An arginine on a loop of the target formed one landmark of this binding site, which also took in the edge of a β-sheet and a greasy helical surface. The target was a prolyl 4-hydroxylase alpha subunit domain-containing protein from Adineta steineri, and the binder was a 77-residue miniprotein. Every structure and effect described here was computed, with a predicted interface score deciding each comparison in place of an experiment.

Target sequence: MQYLIKLAEKKFRPSKVGTPDGKVAVSKNRTSSTAAIKRHQTPVVQCIERRFAQFQGDVDVDSMEPFQVVKYTNDQQYTPHYDWMKDPNNIKIGGQRVTTYFTYLQANCSMGETEFVMIPFNKTFHERFCDILVCDENASEHGIRFRPISGNTIFWYNMDEYGQADNFTLHAGRPPGENGTKIGLNVWTRLEKFSMSAIEQWQRSLEAHEA

Starting binder: MSLFLFIDVLIFISRKGKIYEITEKGIKGDEDTDDIKIEKVTNSNGKEVEVDTSDIDPDDLEEAKRMLKAFLDSLDS

The two are predicted to dock like this:
């Protein structure tokens, strides 16, 4: 885990979100910082990429976006959103996001849950998961909230059986709290492979998009 | 050794919104039944883990087992 954080530490920039008009922008809906790990940057990165591809039934590594390291401090958050994209220009270069892996790399925080707002907490079904979920007295007033525990990884499909956004995947990155720090890893797999030139251009754009 | 593999718990959220917790001990689902059905999941190196499939939705079972196998393989590398 520290290896990926070390690779990212000098590359953090304010996070951006896609907009319906095909642009990316800084938004009050996502106040975290993000850093992209260049695809295949080192032998260790290549090994981690292969592992995530194997978890998905041996998907092609060339269908995977560059790893995105995300850092939240204090009151920083990402309000409820889908990873499923609406930007047609982004979709053209690799297809829609089919799956997400989100791994907690570091969790020095009292809060900072990942909430799936469309999956209601139900004590009957979810009390057996209080090792990974928030199960306080108010839990039934929320969607399920995954506790930020280093080494825990959440996997989901963004796309339903019909090729549409899966409503259950609406989720939020909640603030870590005062003096809290949360660092996560987003691993997104697209429906299609990137071309080699598109991959290189896209990676350079991610690294330079703050200039 | 998989010093750069850092996943201790794999949490799978199915398209039905069901939760599965996958560890080296097996799969924990969110269905609550009294029936117990034990199946074995064997990884690529012959490691066997017994899984109580009674708390796993039948529609999710094969994918959850595949993920457990992949998780166990990642520990043996």
């Amino acid at each position: 885990m520290q290896y990926l954080i070390k690779l990212a530490e000098k590359k953090f920039r304010p996070s951006k979100v896609g907009t319906p008009d095909g642009k990316v922008a800084v938004s009050k809906n996502r106040t975290s910082s993000t850093a992209a790990i260049k695809r295949h940057q080192t032998p260790v990165v290549q090994c981690i990429e292969r592992r995530f591809a194997q978890f998905q039934g041996d998907v092609d590594v060339d269908s995977m976006e560059p790893f995105q390291v995300v850092k939240y401090t204090n009151d920083q958050q990402y309000t409820p959103h889908y990873d499923w994209m609406k930007d047609p220009n982004n979709i053209k270069i690799g297809g829609q996001r089919v799956t997400t892996y989100f791994t907690y790399l570091q969790a020095n925080c009292s809060m900072g849950e990942t909430e799936f707002v469309m999956i209601p907490f139900n004590k009957t079904f979810h009390e057996r998961f209080c090792d990974i979920l928030v199960c306080d007295e108010n839990a039934s007033e929320h969607g399920i909230r995954f506790r930020p525990i280093s080494g825990n990884t959440i996997f989901w499909y963004n796309m339903d059986e019909y090729g549409q956004a899966d409503n259950f995947t609406l989720h939020a990155g909640r603030p870590p709290g005062e003096n809290g720090t949360k660092i996560g890893l987003n691993v997104w797999t697209r429906l299609e492979k990137f071309s080699m030139s598109a991959i290189e251009q896209w990676q350079r754009s991610l690294e330079a998009h703050e200039a | 050794m998989s010093l750069f593999l850092f996943i201790d718990v794999l949490i799978f959220i199915s398209r039905k919104g069901k939760i599965y917790e996958i560890t080296e001990k097996g799969i924990k689902g969110d269905e609550d039944t009294d029936d117990i059905k034990i199946e074995k999941v064997t990884n690529s190196n012959g490691k066997e883990v017994e899984v109580d499939t009674s708390d796993i939705d039948p529609d999710d079972l094969e994918e959850a087992k595949r993920m457990l196998k992949a998780f166990l393989d990642s520990l043996d590398s």

In the starting model, the binder's first strand paired with the target's sheet through backbone hydrogen bonds to Gly151, Thr153 and Phe155. The binder's N-terminal loop lay against target Ile48 and Phe52, its helix reached target Phe55, and its Lys28, Glu31 and Asp55 gathered around the loop arginine, Arg128.

The first mutant combined E31K and S74Y, and it was superior to the starting design by the score. In the binder's helix, Ser74 had only grazed target Arg51 and Phe55, whereas the tyrosine ring rested against both. Loop residue 31 kept its backbone hydrogen bond to target Arg128. The added packing was a plausible source of the gain, but neither replacement was tested alone. Both were carried forward.

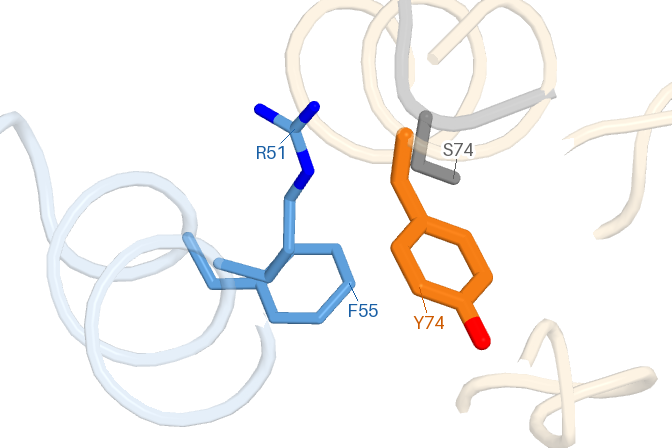
S74Y beside target Arg51 and Phe55, with the old side chain gray, the new one orange and target residues blue. Each close-up shows one of several predicted models, with close polar atoms joined by dashes; some don't hold up in repeat predictions, and the text doesn't count them.

Pairing I7F with D30Y gave a mutant inferior to the best design so far. Like the isoleucine, Phe7 lay against target Phe52 and Phe55, and it also reached Gly151 and Thr153, but the binder's Val9 lost its backbone hydrogen bond to Gly151. In another loop, Tyr30 only brushed target Phe129, on which the aspartate had rested. Either bulky ring may have disturbed the fit.

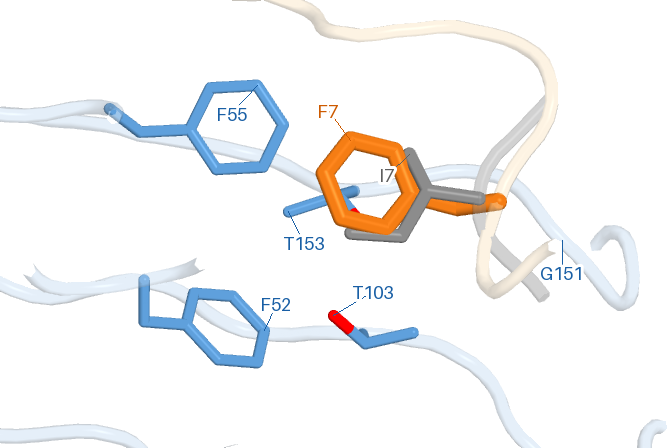
I7F with target Phe52, Phe55, Thr103, Gly151 and Thr153.

The G29R mutant scored as far inferior. The backbone of this loop glycine had hydrogen-bonded to target Arg128. The new arginine lost that bond and put a positive charge near Arg128, whose salt bridge with binder Asp55 also disappeared. Repulsion was a likely cause, perhaps compounded by the loss of glycine's backbone freedom.

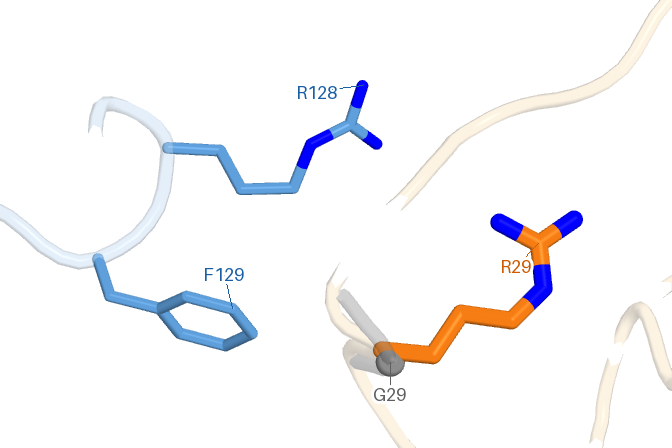
G29R with target Arg128 and Phe129.

F4L, in the binder's N-terminal loop, proved superior by the score. Phenylalanine had leaned on target Val44, while leucine settled against Cys47 and Ile48, and binder Asp32 gained contact with target Arg128. The smaller, branched side chain seemed to suit this nonpolar helical surface better than a flat ring. This mutant became the best design so far.

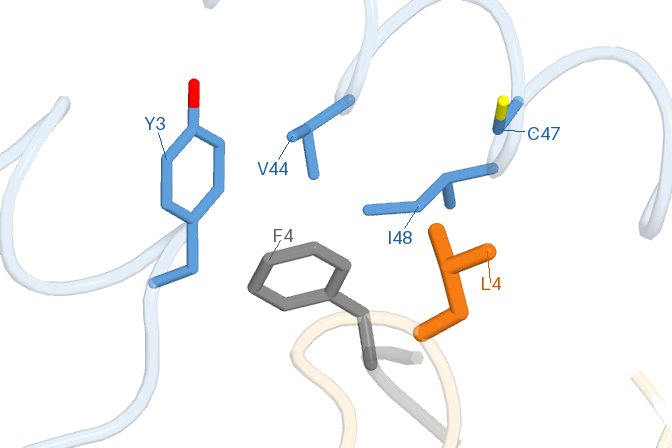
F4L with target Tyr3, Val44, Cys47 and Ile48.

With D8N, the score was inferior. Residue 8, just before the binder's first strand, kept its backbone hydrogen bond to target Gly151 but no longer nestled against it. Binder Leu3 also came away from target Tyr3 and Val44. Although asparagine is nearly the same shape as aspartate, it apparently held the loop in place less well.

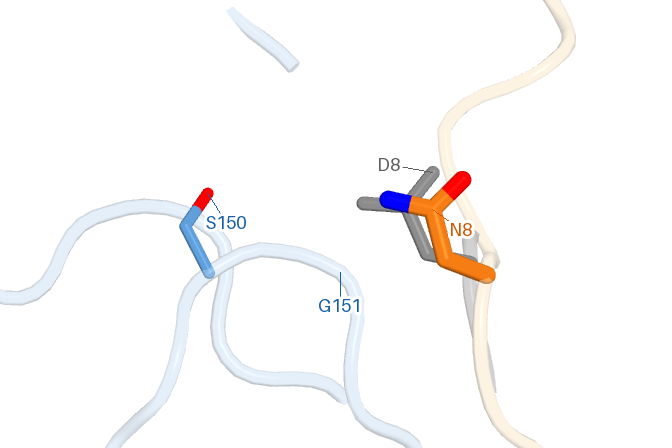
D8N with target Ser150 and Gly151.

The replacement L4R also yielded an inferior mutant. Leucine had covered target Cys47 and Ile48, but arginine found no stable partner. A long, charged side chain is costly to bury, which probably kept it off a patch that had accepted both leucine and phenylalanine.

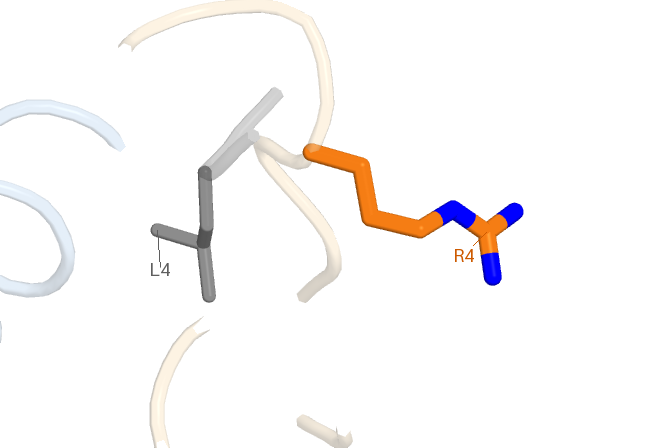
L4R, with the old binder laid onto the new pose and no target residue near enough to draw.

A mutant carrying F6L and F12Y was inferior by the score. Binder Phe6 had reached from its loop into a hydrophobic cluster of the target's Leu4, Ile48, Phe52, Thr103 and Leu105. Leucine kept only Phe52 from this group and added the target's Met1. On the first strand, Tyr12 met target Phe155 and Tyr157 just as phenylalanine had. The contacts pointed toward poorer filling at position 6, although the two effects were not separated.

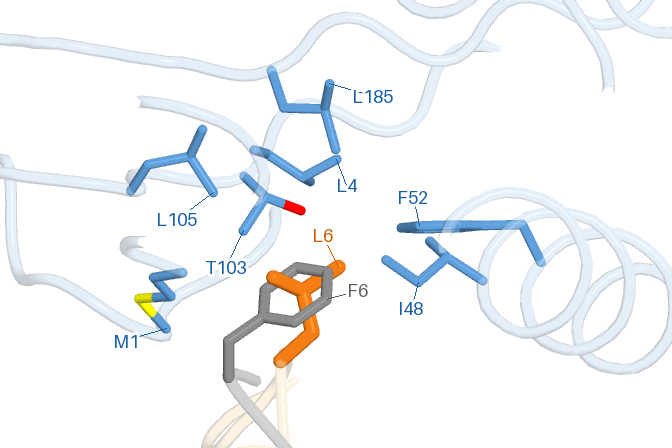
F6L with target Met1, Leu4, Ile48, Phe52, Thr103, Leu105 and Leu185.

Together, I7H and V9L were far inferior to the best design so far. The more polar histidine gave up isoleucine's hold on target Phe52 and Phe55 for a contact with Gly151, and neighboring binder Phe6 left target Ile48 and Thr103. Leu9 gained target Ile132 but lost the backbone hydrogen bond to Gly151. Both the loop's packing and the strand pairing had suffered, so neither replacement could be singled out.

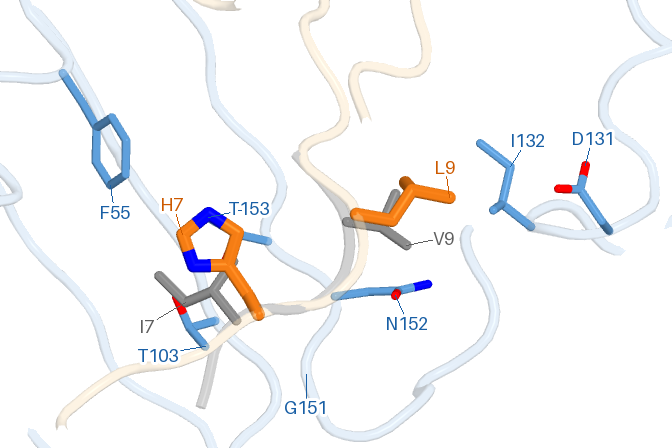
V9L and I7H with target Phe55, Thr103, Asp131, Ile132, Gly151, Asn152 and Thr153.

The score rated F71M, in the binder's helix, as inferior. Both side chains lay against target Phe55, so the local contacts offered little explanation. Elsewhere, binder Leu3 lost target Val44, and binder Asp32 lost a salt bridge with target Arg128. A rigid ring may have supported the binder's shape better than flexible methionine.

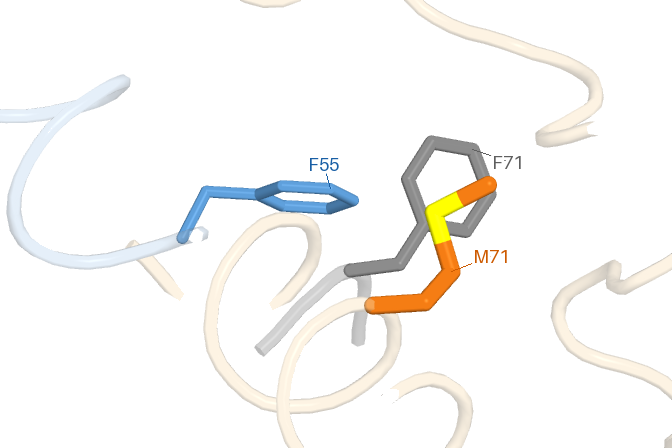
F71M with target Phe55.

At the binder's C-terminus, S77D produced a superior mutant. Serine had hydrogen-bonded to target Arg51, and aspartate turned that contact into a salt bridge. The matching of opposite charges appeared to outweigh the loss of binder Asp32's contacts with target Arg128. The replacement was kept, joining E31K, S74Y and F4L.

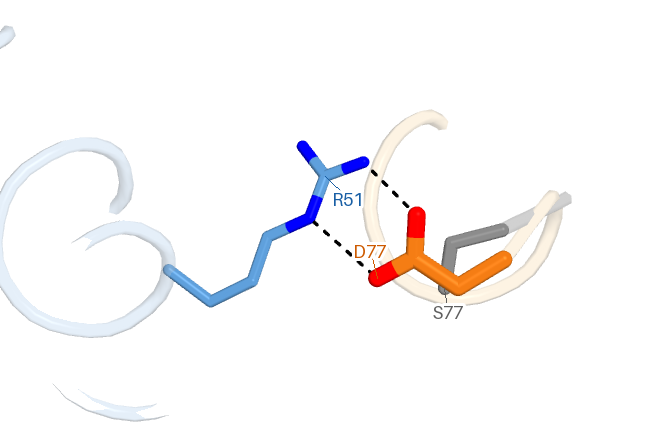
S77D with target Arg51.

D8G was far inferior by the score. As with asparagine, the backbone hydrogen bond to target Gly151 survived while the packing there was lost. The N-terminal loop rearranged, with binder Leu3 leaving target Tyr3 and Val44, and binder Leu4 moving from Cys47 to Val44. Both results at position 8 suggested that aspartate helped organize this loop, and that flexible glycine was the poorer substitute.

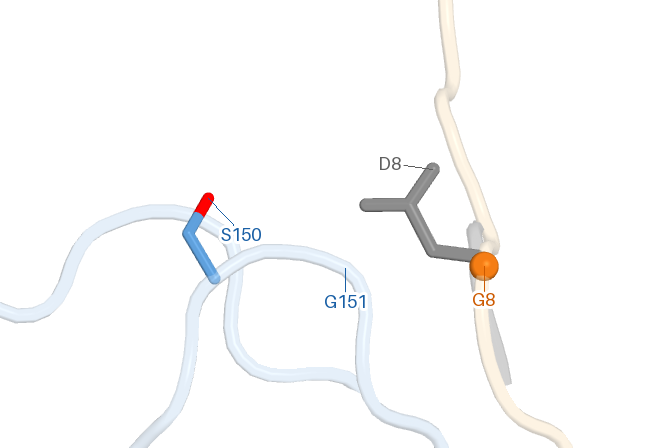
D8G with target Ser150 and Gly151.

Lengthening a loop side chain by one methylene, in D30E, made the mutant inferior. Glutamate kept aspartate's contact with target Phe129, reached Phe125 and hydrogen-bonded to His126. However, binder Lys31 lost its backbone hydrogen bond to target Arg128, as it had in the mutant containing D30Y, and binder Leu10 and Phe71 left target Phe55. The new contacts seemed not to repay the disturbance to existing ones.

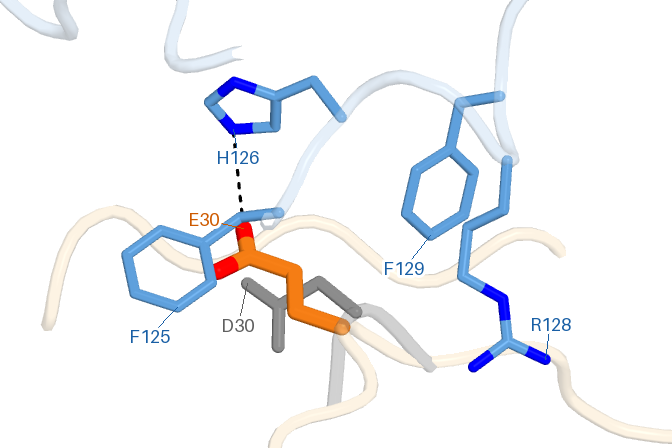
D30E with target Phe125, His126, Arg128 and Phe129.

E21S, on the binder's second strand, came out far inferior. Glutamate had lain across target Phe129 and Ile132, despite sitting near the like charge of Asp131. Serine removed that repulsion but was too short to do more than skim the two hydrophobic residues. The glutamate's value probably lay in its reach, since even a charged side chain can pack through its methylene groups.

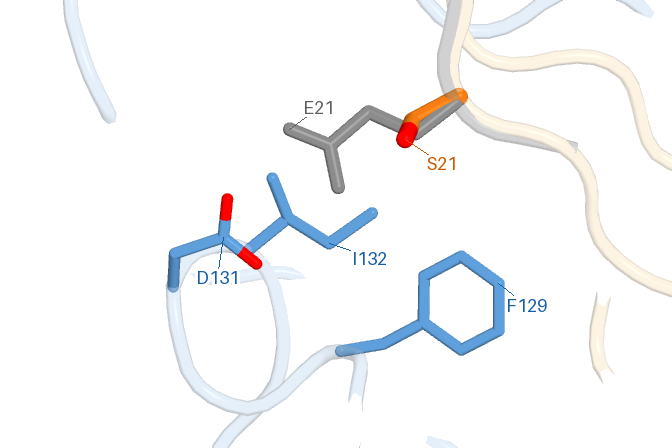
E21S with target Phe129, Asp131 and Ile132.

In the binder's helix, D73Q was inferior by the score. Aspartate had made only glancing contact with target Arg51, and glutamine had no lasting contact with the target. Opposite charges attract without touching, so the aspartate may have contributed from a distance.

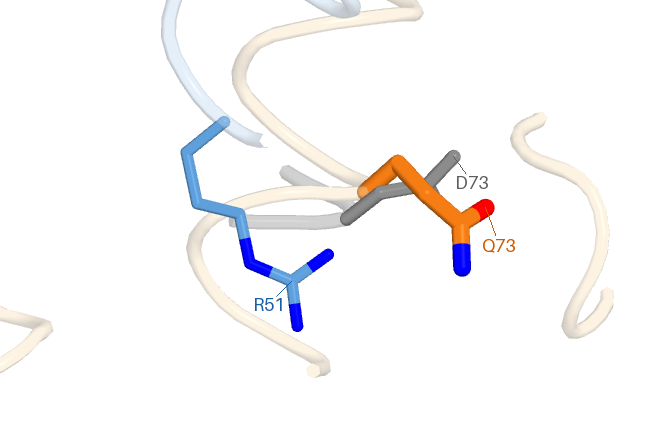
D73Q with target Arg51.

The M67L mutant likewise received an inferior score. Methionine and leucine both reached from the binder's helix to target Phe155. Other contacts shifted, as binder Leu10 moved from target Phe55 to Tyr101 and binder Asp30 left target Phe129. The unbranched methionine may have fitted more easily, but the contacts did not establish a cause.

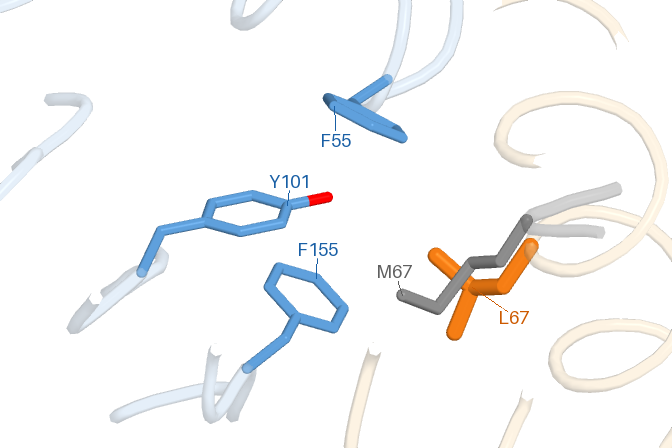
M67L with target Phe55, Tyr101 and Phe155.

I13F, on the first strand, scored about level with the best design so far. The ring retained target Phe116 and Phe146 and the backbone hydrogen bond to Phe155, while exchanging Ile154 for Ile119, Ile144 and Trp156. Meanwhile binder Phe12, Arg15 and Ile19 each lost a packing partner. The larger residue seemed to gain at its neighbors' expense, and isoleucine was retained.

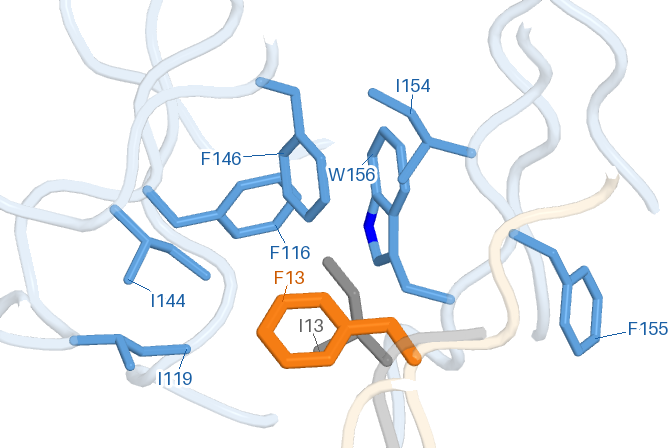
I13F with target Phe116, Ile119, Ile144, Phe146, Ile154, Phe155 and Trp156.

For I7K, the score was far inferior. Lysine abandoned target Phe52 and Phe55 and only grazed Gly151, while the surrounding loop shifted and binder Phe6 lost target Ile48. This single replacement suggested that a charged side chain was unsuited to the aromatic patch. It agreed with the double mutants containing histidine or phenylalanine here, neither of which had matched the design with isoleucine.

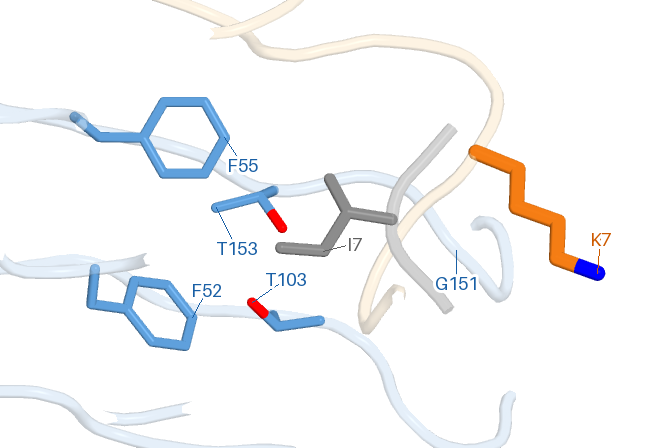
I7K with target Phe52, Phe55, Thr103, Gly151 and Thr153.

Reversing a charge with E21K left the score essentially unchanged. Lysine kept the contact with target Phe129, lost Ile132 and formed a salt bridge with Asp131. Binder Lys28 lost its own bridge to that aspartate, so one ion pair merely replaced another. Taken with the serine result, this implied that length mattered more than charge at position 21. Glutamate stayed in place.

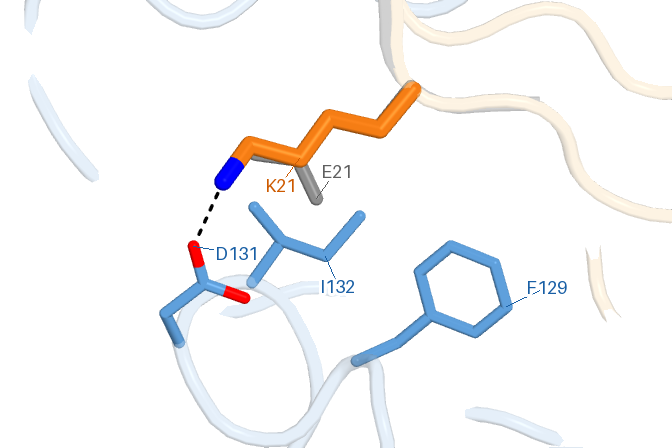
E21K with target Phe129, Asp131 and Ile132.

The best design overall carried F4L, E31K, S74Y and S77D. It was far superior to the starting binder by the score, and its interface was predicted with confidence.

Final binder: MSLLLFIDVLIFISRKGKIYEITEKGIKGDKDTDDIKIEKVTNSNGKEVEVDTSDIDPDDLEEAKRMLKAFLDYLDD

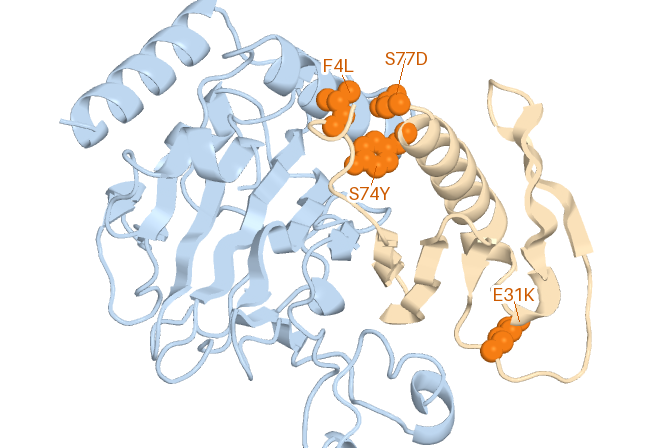
The final complex, with the target pale blue, the binder pale orange and side chains that differ from the start as orange spheres.

The predictions favored a binder that extended the target's sheet, with backbone hydrogen bonds from residues 8, 9, 11 and 13 to target Gly151, Thr153 and Phe155. Hydrophobic side chains lined this strand, and position 13 accepted isoleucine or phenylalanine. The preceding loop did best with leucine at 4 against target Cys47, phenylalanine at 6 against Ile48, Thr103 and Leu105, isoleucine at 7 against Phe52 and Phe55, and aspartate at 8. Along the binder's helix, Met67 was preferred against target Phe155 and Phe71 against Phe55, where Tyr74 also packed, though its benefit was seen only together with E31K.

Among the polar positions, the predictions favored aspartates at 73 and 77 near target Arg51, glycine at 29 and aspartate at 30 beside target Arg128 and Phe129, and a long side chain of either charge at 21. They disfavored positive charges at binder positions 4, 7 and 29, a short side chain at 21, and added contacts that came at the cost of established backbone hydrogen bonds.